# Reshaping a minibinder for a TubC docking domain protein

The target was a TubC N-terminal docking domain-containing protein from Methylobacter.

Target sequence: MSALLRIEKAGFKVYLDGDNLGISPAKDLTQPQREFLKSHKAEIITELSTYQKIINWLASIGEEDQLIINETIDCCKADPDTLSYFSQRADGITRPH

Starting minibinder: SPEEEWENYTLADLRAIAFIIERMIRRIEREGGGEKSRRELRRLQERLRNFREVVEIKKEEERRRRRAA

In silico complex, binder last:
Amino acid sequence: MSALLRIEKAGFKVYLDGDNLGISPAKDLTQPQREFLKSHKAEIITELSTYQKIINWLASIGEEDQLIINETIDCCKADPDTLSYFSQRADGITRPH
Amino acid sequence: SPEEEWENYTLADLRAIAFIIERMIRRIEREGGGEKSRRELRRLQERLRNFREVVEIKKEEERRRRRAA
């Protein structure tokens, strides 16, 4: 389970805030959770940035249906092969077939 | 317009997103529901039909390009 998914499963919303992470509700974070976020910050930023690139790419090709976008991201979170496909498309890598 | 909506999709993109929509439909059908769920199901089914139609259009375009080459 990725670092982002672990903190989301604990009940927190995590988002990009400039070059940093935003956490909600921050007041409910325990000290171990704060240390986890601190030690995994770069990994979590990378994961969030990947999902944002997929969202931006979907919009760029005309997919703006929020329900479909949300399901796509949920599938990426649950299935590494799905994440790999959409990450490659968002980076401009052409699928062989 | 429908054609402008699909213009930037590749064939592979359409297939991948159609797979996502199929998953959503199966989930809603399994869970059942009230009127809101039935309206959403009809909307997703219509969108899936449109995607499949565009897939066929793009497949024919690719065949024409290969013959011309």

Nothing here was measured; every structure and outcome is a computed prediction.

## 1. I20V/R23H/R27S

The first mutant altered the binder's second helix, where I20 rested against target E71, T72 and C75. Binder R23 also touched C75, and both R23 and R27 formed salt bridges with E71.

The swaps left the binder's predicted hold looser than the starting design's, with no reliable bound pose. Removing positive charge beside target E71 may have hurt, as may shortening I20. The starting design remained the baseline.

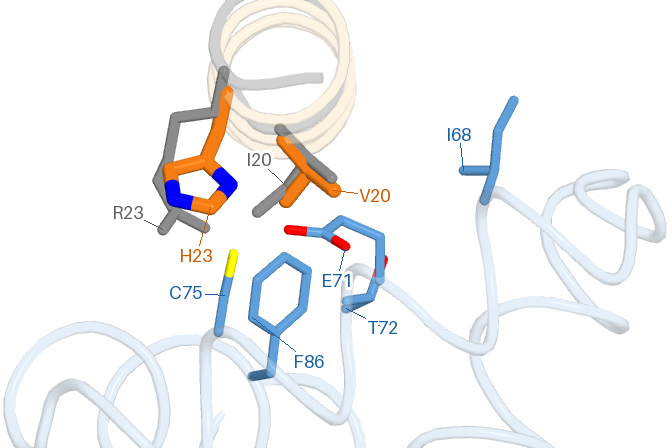
I20V and R23H near target E71, T72 and C75, with old side chains gray, new ones orange and target residues blue. Here and below, any dashes link polar atoms that lie close in one sampled model; only those that persist from model to model count as bonds in the text.

## 2. D13S/R47K

Binder D13 lay against target W57, hydrogen-bonded to Y85 and paired with R89. In the binder's third helix, R47 formed a salt bridge with target E63 and touched I68.

Under D13S/R47K, the modelled interface became weaker, and the baseline stood. The new contacts were uncertain. Lysine kept its site's charge whereas serine did not, making D13S the likelier culprit, though neither swap was tested alone.

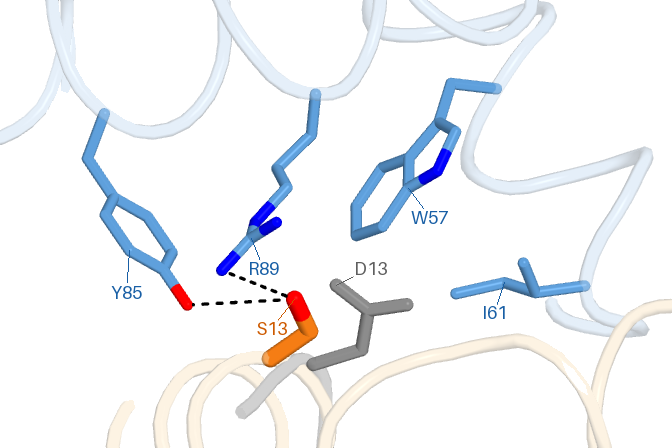
D13S beside target W57, Y85 and R89.

## 3. A12T/D13W

Binder A12 made a backbone hydrogen bond to target Y85, next to D13's contacts with target W57, Y85 and R89.

Scoring A12T/D13W suggested far poorer predicted binding, so the pair was dropped. The mutant could not be placed with confidence. Tryptophan, bulky and uncharged, was plausibly a poor substitute for a small carboxylate facing an arginine.

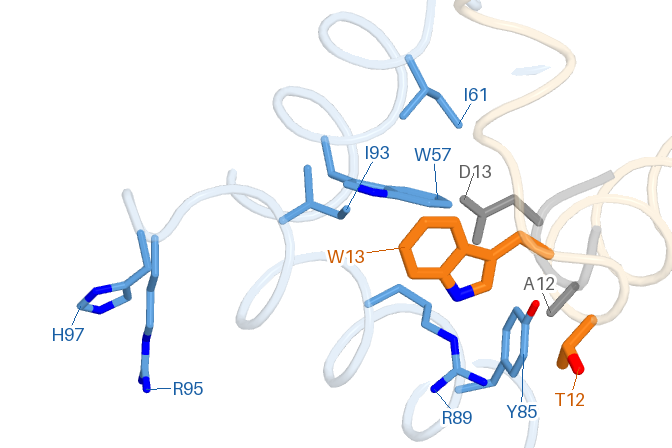
A12T and D13W with target W57, Y85 and R89.

## 4. N8Y/Y9N

Binder loop residues N8 and Y9 both leaned on target I61, and Y9 hydrogen-bonded to the backbone and side chain of target E63.

After N8Y/Y9N, the binder was expected to bind more loosely, and the baseline stayed. N9 still reached target I61 but lacked the hydrogen bonds, while Y8 found no lasting partner. Moving the tyrosine along by one position apparently failed to preserve its role.

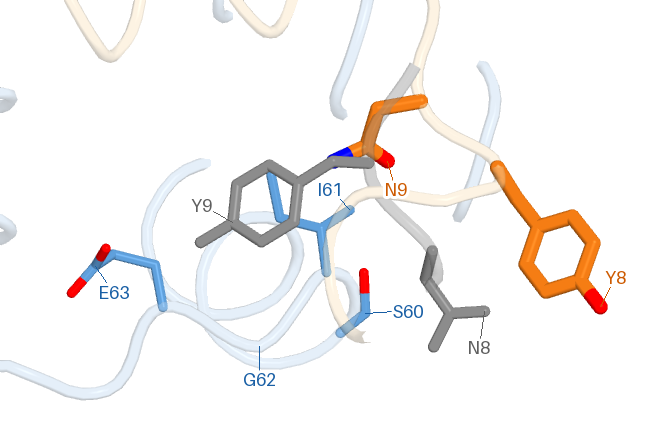
N8Y and Y9N near target I61 and E63.

## 5. E5D/A16Y/I21Y

E5, in the binder's first helix, grazed target I61. In its second helix, A16 sat against target Y85 and F86, and I21 against target I68.

E5D/A16Y/I21Y loosened the computed hold and was set aside. Y16 added contact with target T82, and Y21 kept target I68 while touching and hydrogen-bonding to E63. These added contacts did not explain the decline.

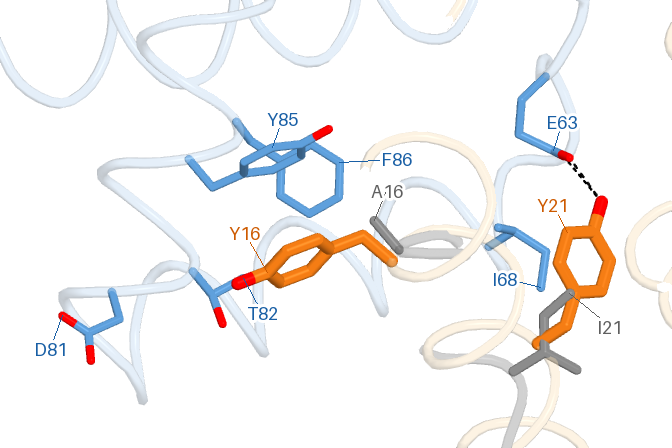
A16Y and I21Y with target E63, I68, T82, Y85 and F86.

## 6. E5H/I20V/R27M

Binder E5 skimmed target I61, I20 nestled against target E71, T72 and C75, and R27 paired with E71.

Under these swaps, the predicted interface was weaker than the baseline's, and none was kept. No trustworthy pose emerged. Methionine could not form a salt bridge and valine offered less packing surface, so either could have contributed.

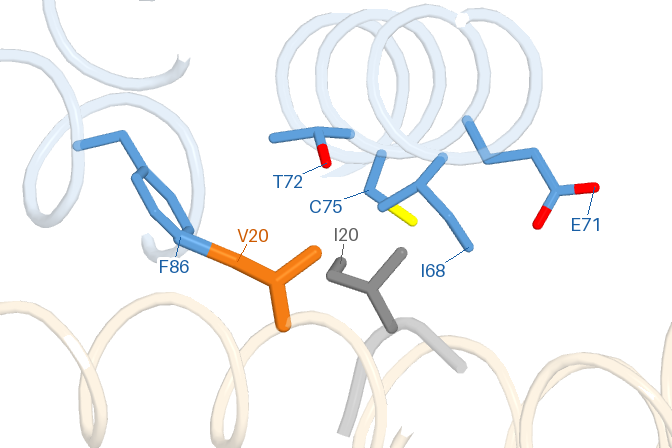
I20V near target E71, T72 and C75.

## 7. E5S/Y9H/R47N

Binder Y9 and R47 both engaged target E63, through hydrogen bonds and a salt bridge respectively. Y9 also touched target I61, which E5 only brushed, and R47 met target I68.

Scoring this mutant pointed to much poorer predicted binding, and it was discarded. Its placement was unresolved, but changing both partners of target E63 together was a plausible cause.

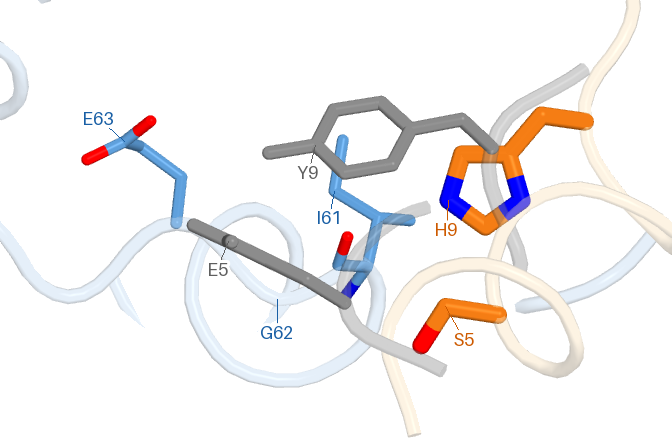
Y9H and E5S beside target I61, G62 and E63.

## 8. A12E/M24V

Binder A12 had its backbone hydrogen bond to target Y85, while M24, farther along the same helix, spanned target L67, I68 and E71.

After A12E/M24V, the binder was predicted to bind about as before, so the baseline was unchanged. E12 only grazed target R95, and V24 retained target L67 and E71. Binder I20 picked up target I68 and binder R27 paired with target D74, perhaps offsetting the lost contacts.

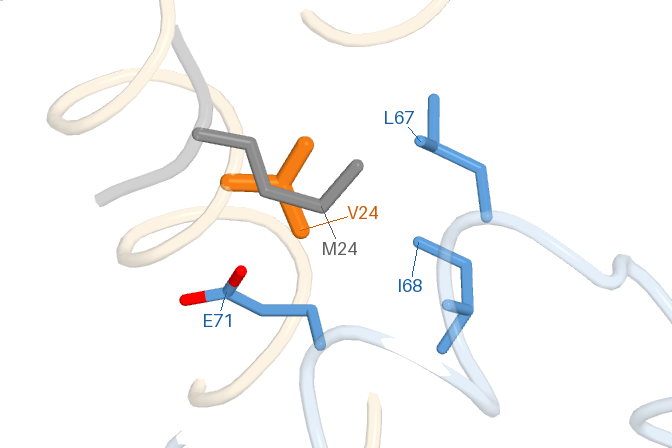
M24V with target L67, I68 and E71.

## 9. R23L/M24F

Binder R23 paired with target E71 and touched C75, and its neighbour M24 covered target L67, I68 and E71.

R23L/M24F left the modelled hold far looser and was not adopted. No dependable bound arrangement was found. Leucine removed a charge partner for target E71, and the rigid phenylalanine ring may have fitted poorly where methionine could bend.

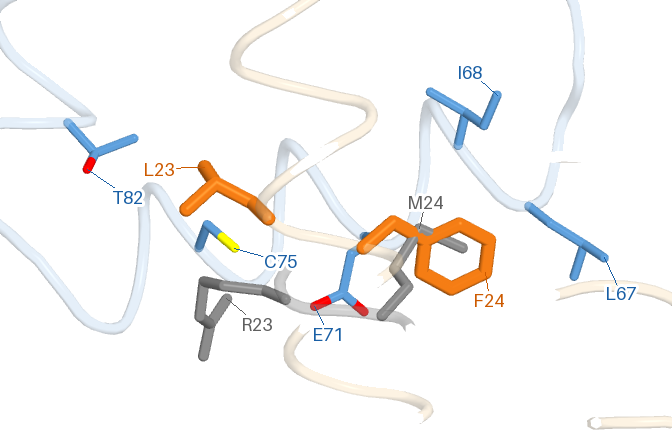
R23L and M24F near target L67, I68, E71 and C75.

## 10. N8I/R27A

These binder sites lay far apart: N8 against target I61, and R27 in a salt bridge with target E71.

Under N8I/R27A, the computed interface became much weaker, leaving the baseline in place. The pose was too uncertain to assign contacts. Alanine could not preserve the salt bridge, and branched isoleucine may have restricted the loop's shape.

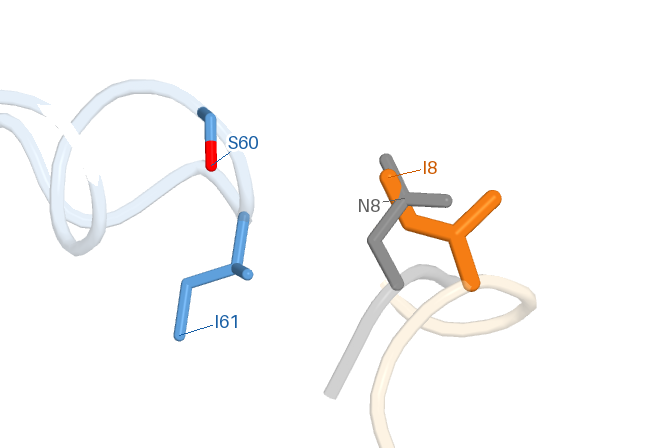
N8I near target S60 and I61, with the mutant laid onto the earlier design's pose.

## 11. M24V/E40A

Binder M24 touched target L67, I68 and E71, while binder E40 reached L67 from the third helix.

Scoring M24V/E40A suggested poorer predicted binding, and the pair was dropped. V24 kept methionine's partners and binder R23 added packing against target E71, but A40 scarcely reached L67. Thinner coverage of that target leucine may have been the cost.

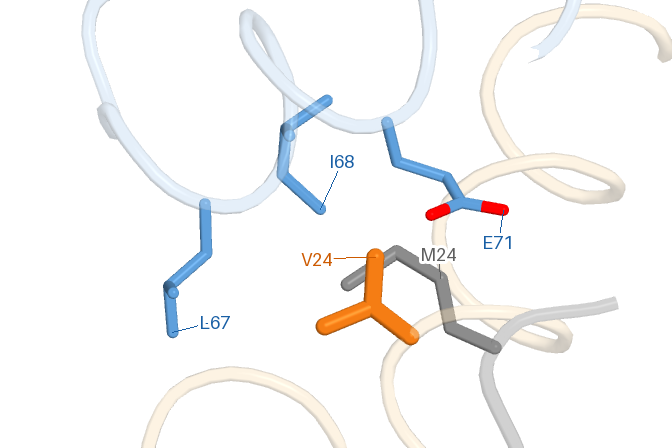
M24V beside target L67, I68 and E71.

## 12. Y9K/D13T

Binder Y9 rested on target I61 and hydrogen-bonded to E63, while binder D13 engaged target W57, Y85 and R89.

After Y9K/D13T, the binder was expected to bind far more loosely, so the baseline held. No convincing pose was obtained. Losing both an aromatic ring and the charge facing target R89 probably undermined this end of the interface.

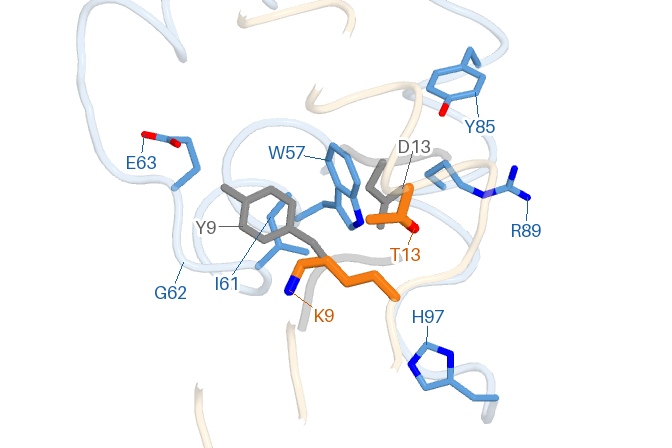
Y9K and D13T with target W57, I61, E63, Y85 and R89.

## 13. E5S/D13I

Binder E5 had only glancing contact with target I61, whereas D13 met target W57 and made polar bonds to Y85 and R89.

E5S/D13I left the predicted hold much looser and was rejected. The bound geometry was unclear. Isoleucine's side chain offered neither charge nor hydrogen bonding. Together with the serine, tryptophan and threonine mutants, this suggested a need for aspartate, although each carried another swap.

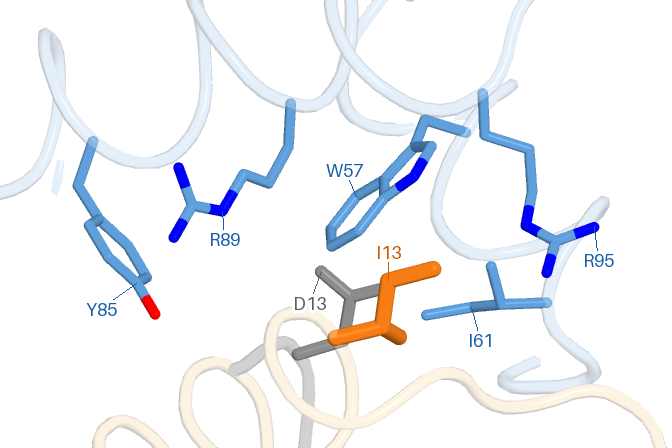
D13I near target W57, Y85 and R89.

## 14. M24V/R27K

Binder M24 lay across target L67, I68 and E71, and binder R27, a helical turn away, paired with E71.

Under M24V/R27K, the modelled interface became stronger, and this mutant became the baseline. V24 kept the same partners, while K27 preserved the salt bridge and also lay against target E71. Binder I20 gained packing with target I68, and binder R23 with E71.

Smaller side chains may have let the helix settle closer without sacrificing charge. Earlier mutants containing M24V had brought no gain, so the benefit seemed to depend on lysine or on the combination.

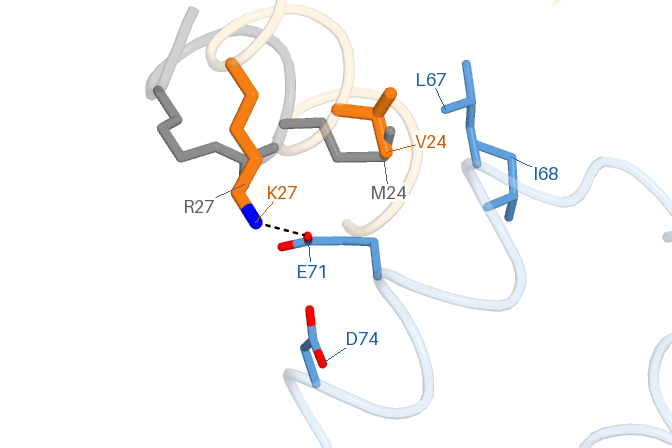
M24V and R27K with target L67, I68, E71 and D74.

## 15. A12E/A16Y

In the new baseline, binder A12 touched target Y85 and made a backbone hydrogen bond to it. Binder A16 faced target Y85 and F86.

Scoring A12E/A16Y suggested better predicted binding, and both swaps were carried forward. E12 rested on target Y85 without the hydrogen bond, and Y16 covered target T82, Y85 and F86. Binder N8 gained a backbone hydrogen bond to target R89, T10 a hydrogen bond to target Y85, and R47 a salt bridge to target D65. Binder V24 lost target I68.

Tyrosine plausibly filled out the aromatic patch better than alanine. Yet A16Y had appeared in a poorer mutant and A12E in a neutral one, so the surrounding sequence probably mattered.

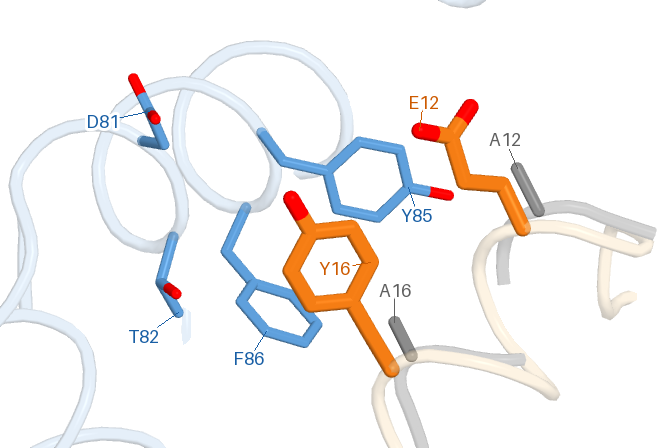
A12E and A16Y beside target T82, Y85 and F86.

## 16. E12Q/E53I/V54A

Binder E12 lay against target Y85, while E53 and V54, in the binder's third helix, had no persistent target contact.

After E12Q/E53I/V54A, the binder was predicted to bind tighter, giving a new baseline. Q12 still touched target Y85, and I53 and A54 stayed out of the interface, so the contacts did not explain the gain. Reduced negative charge or an effect on the binder's own fold may have contributed.

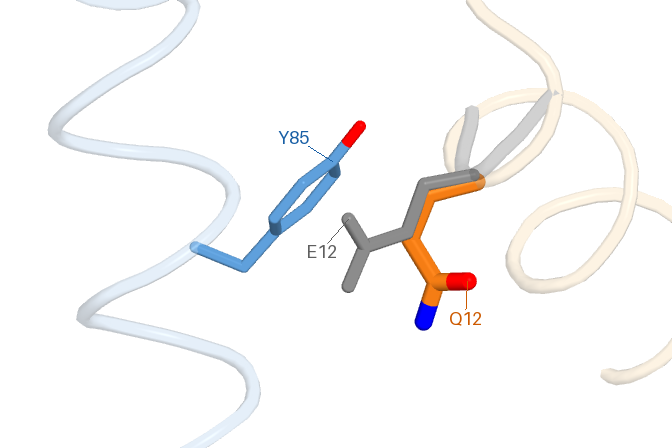
E12Q next to target Y85.

## 17. Y9W/T10I/Q12E

By now binder Y9 simply rested on target I61. Binder T10 hydrogen-bonded to target Y85, which Q12 also touched.

Y9W/T10I/Q12E left the computed hold far looser, and the baseline stood. W9 and E12 kept those packing partners, but I10 traded the hydrogen bond for contact with target R89. Binder N8 lost target I61 and R89, I20 shifted from target F86 to C75, and binder I17 picked up F86. Bulkier loop residues may have disturbed the binder's seating.

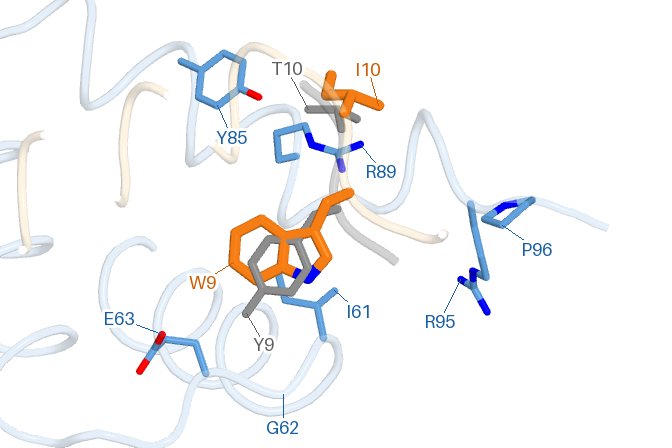
Y9W and T10I near target I61, Y85 and R89.

## 18. N8Q/Q12R/R43K

Binder N8 touched target I61 and made a backbone hydrogen bond to R89. Binder Q12 met target Y85, and R43 paired with target D65.

Under these swaps, the predicted interface became much weaker, and none was retained. R12 stayed on target Y85, but Q8 only brushed target S60 and I61, and K43 hardly reached target D65. Binder T10 lost its hydrogen bond, I20 moved from target F86 to C75, and binder E40 touched target L67 while nearing the like-charged D65. Lost polar bonds and added repulsion probably combined.

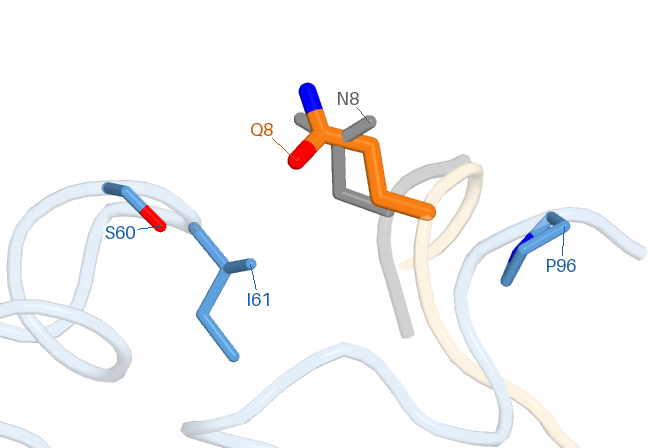
N8Q with target S60, I61 and P96.

## 19. K27E/I28R

Binder K27 lay against target E71 in a salt bridge, while binder I28 just grazed target L67.

Scoring K27E/I28R suggested poorer predicted binding, so the baseline stayed. Binder R28 and E40 both settled against target L67, but E27 put a negative charge beside target E71. Turning attraction into repulsion likely outweighed the extra packing.

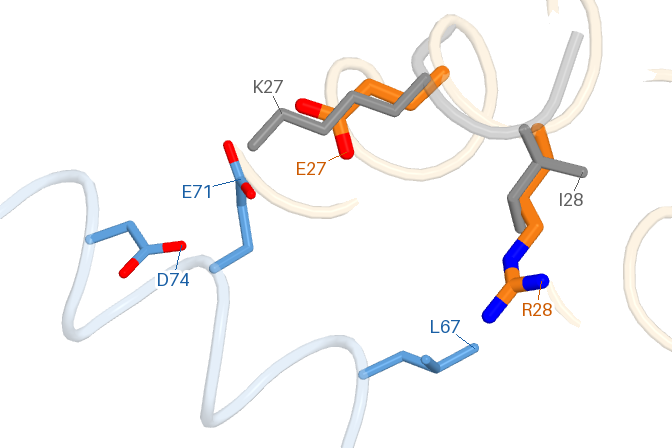
K27E and I28R near target L67, E71 and D74.

## The final design and what the target wanted

Mutant 16 was the best overall, with far better predicted binding than the start. It carried A12Q/A16Y/M24V/R27K/E53I/V54A.

Final minibinder: SPEEEWENYTLQDLRYIAFIIERVIRKIEREGGGEKSRRELRRLQERLRNFRIAVEIKKEEERRRRRAA

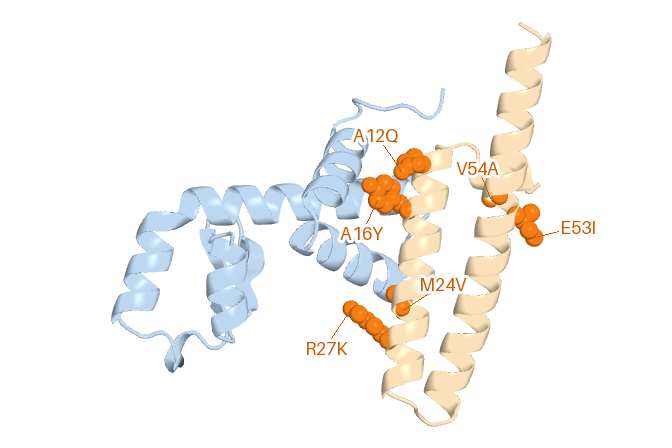
The whole final complex, with the target pale blue, the binder pale orange and side chains that differ from the start as orange spheres.

Because swaps always came in groups, preferences at single positions remained inferences. The binder's second helix carried most of the interface. There the predictions favored aspartate at 13, facing target W57, Y85 and R89, and aromatic Y16 over target T82, Y85 and F86, with neutral Q12 nearby. They favored aliphatic side chains at binder 20, 21 and 24 along the target's L67 to T72 stretch, and positive R23 and K27 beside target E71, with compact V24 accompanying the lysine.

On the flanks, the predictions favored keeping the binder's N8, Y9 and T10 loop against target I61, Y85 and R89, and arginines at binder 43 and 47 opposite target E63 and D65. They weighed against replacing binder D13, reworking that loop, putting aromatic rings at 21 or 24, and removing or reversing the positive charges that faced the target's acidic residues.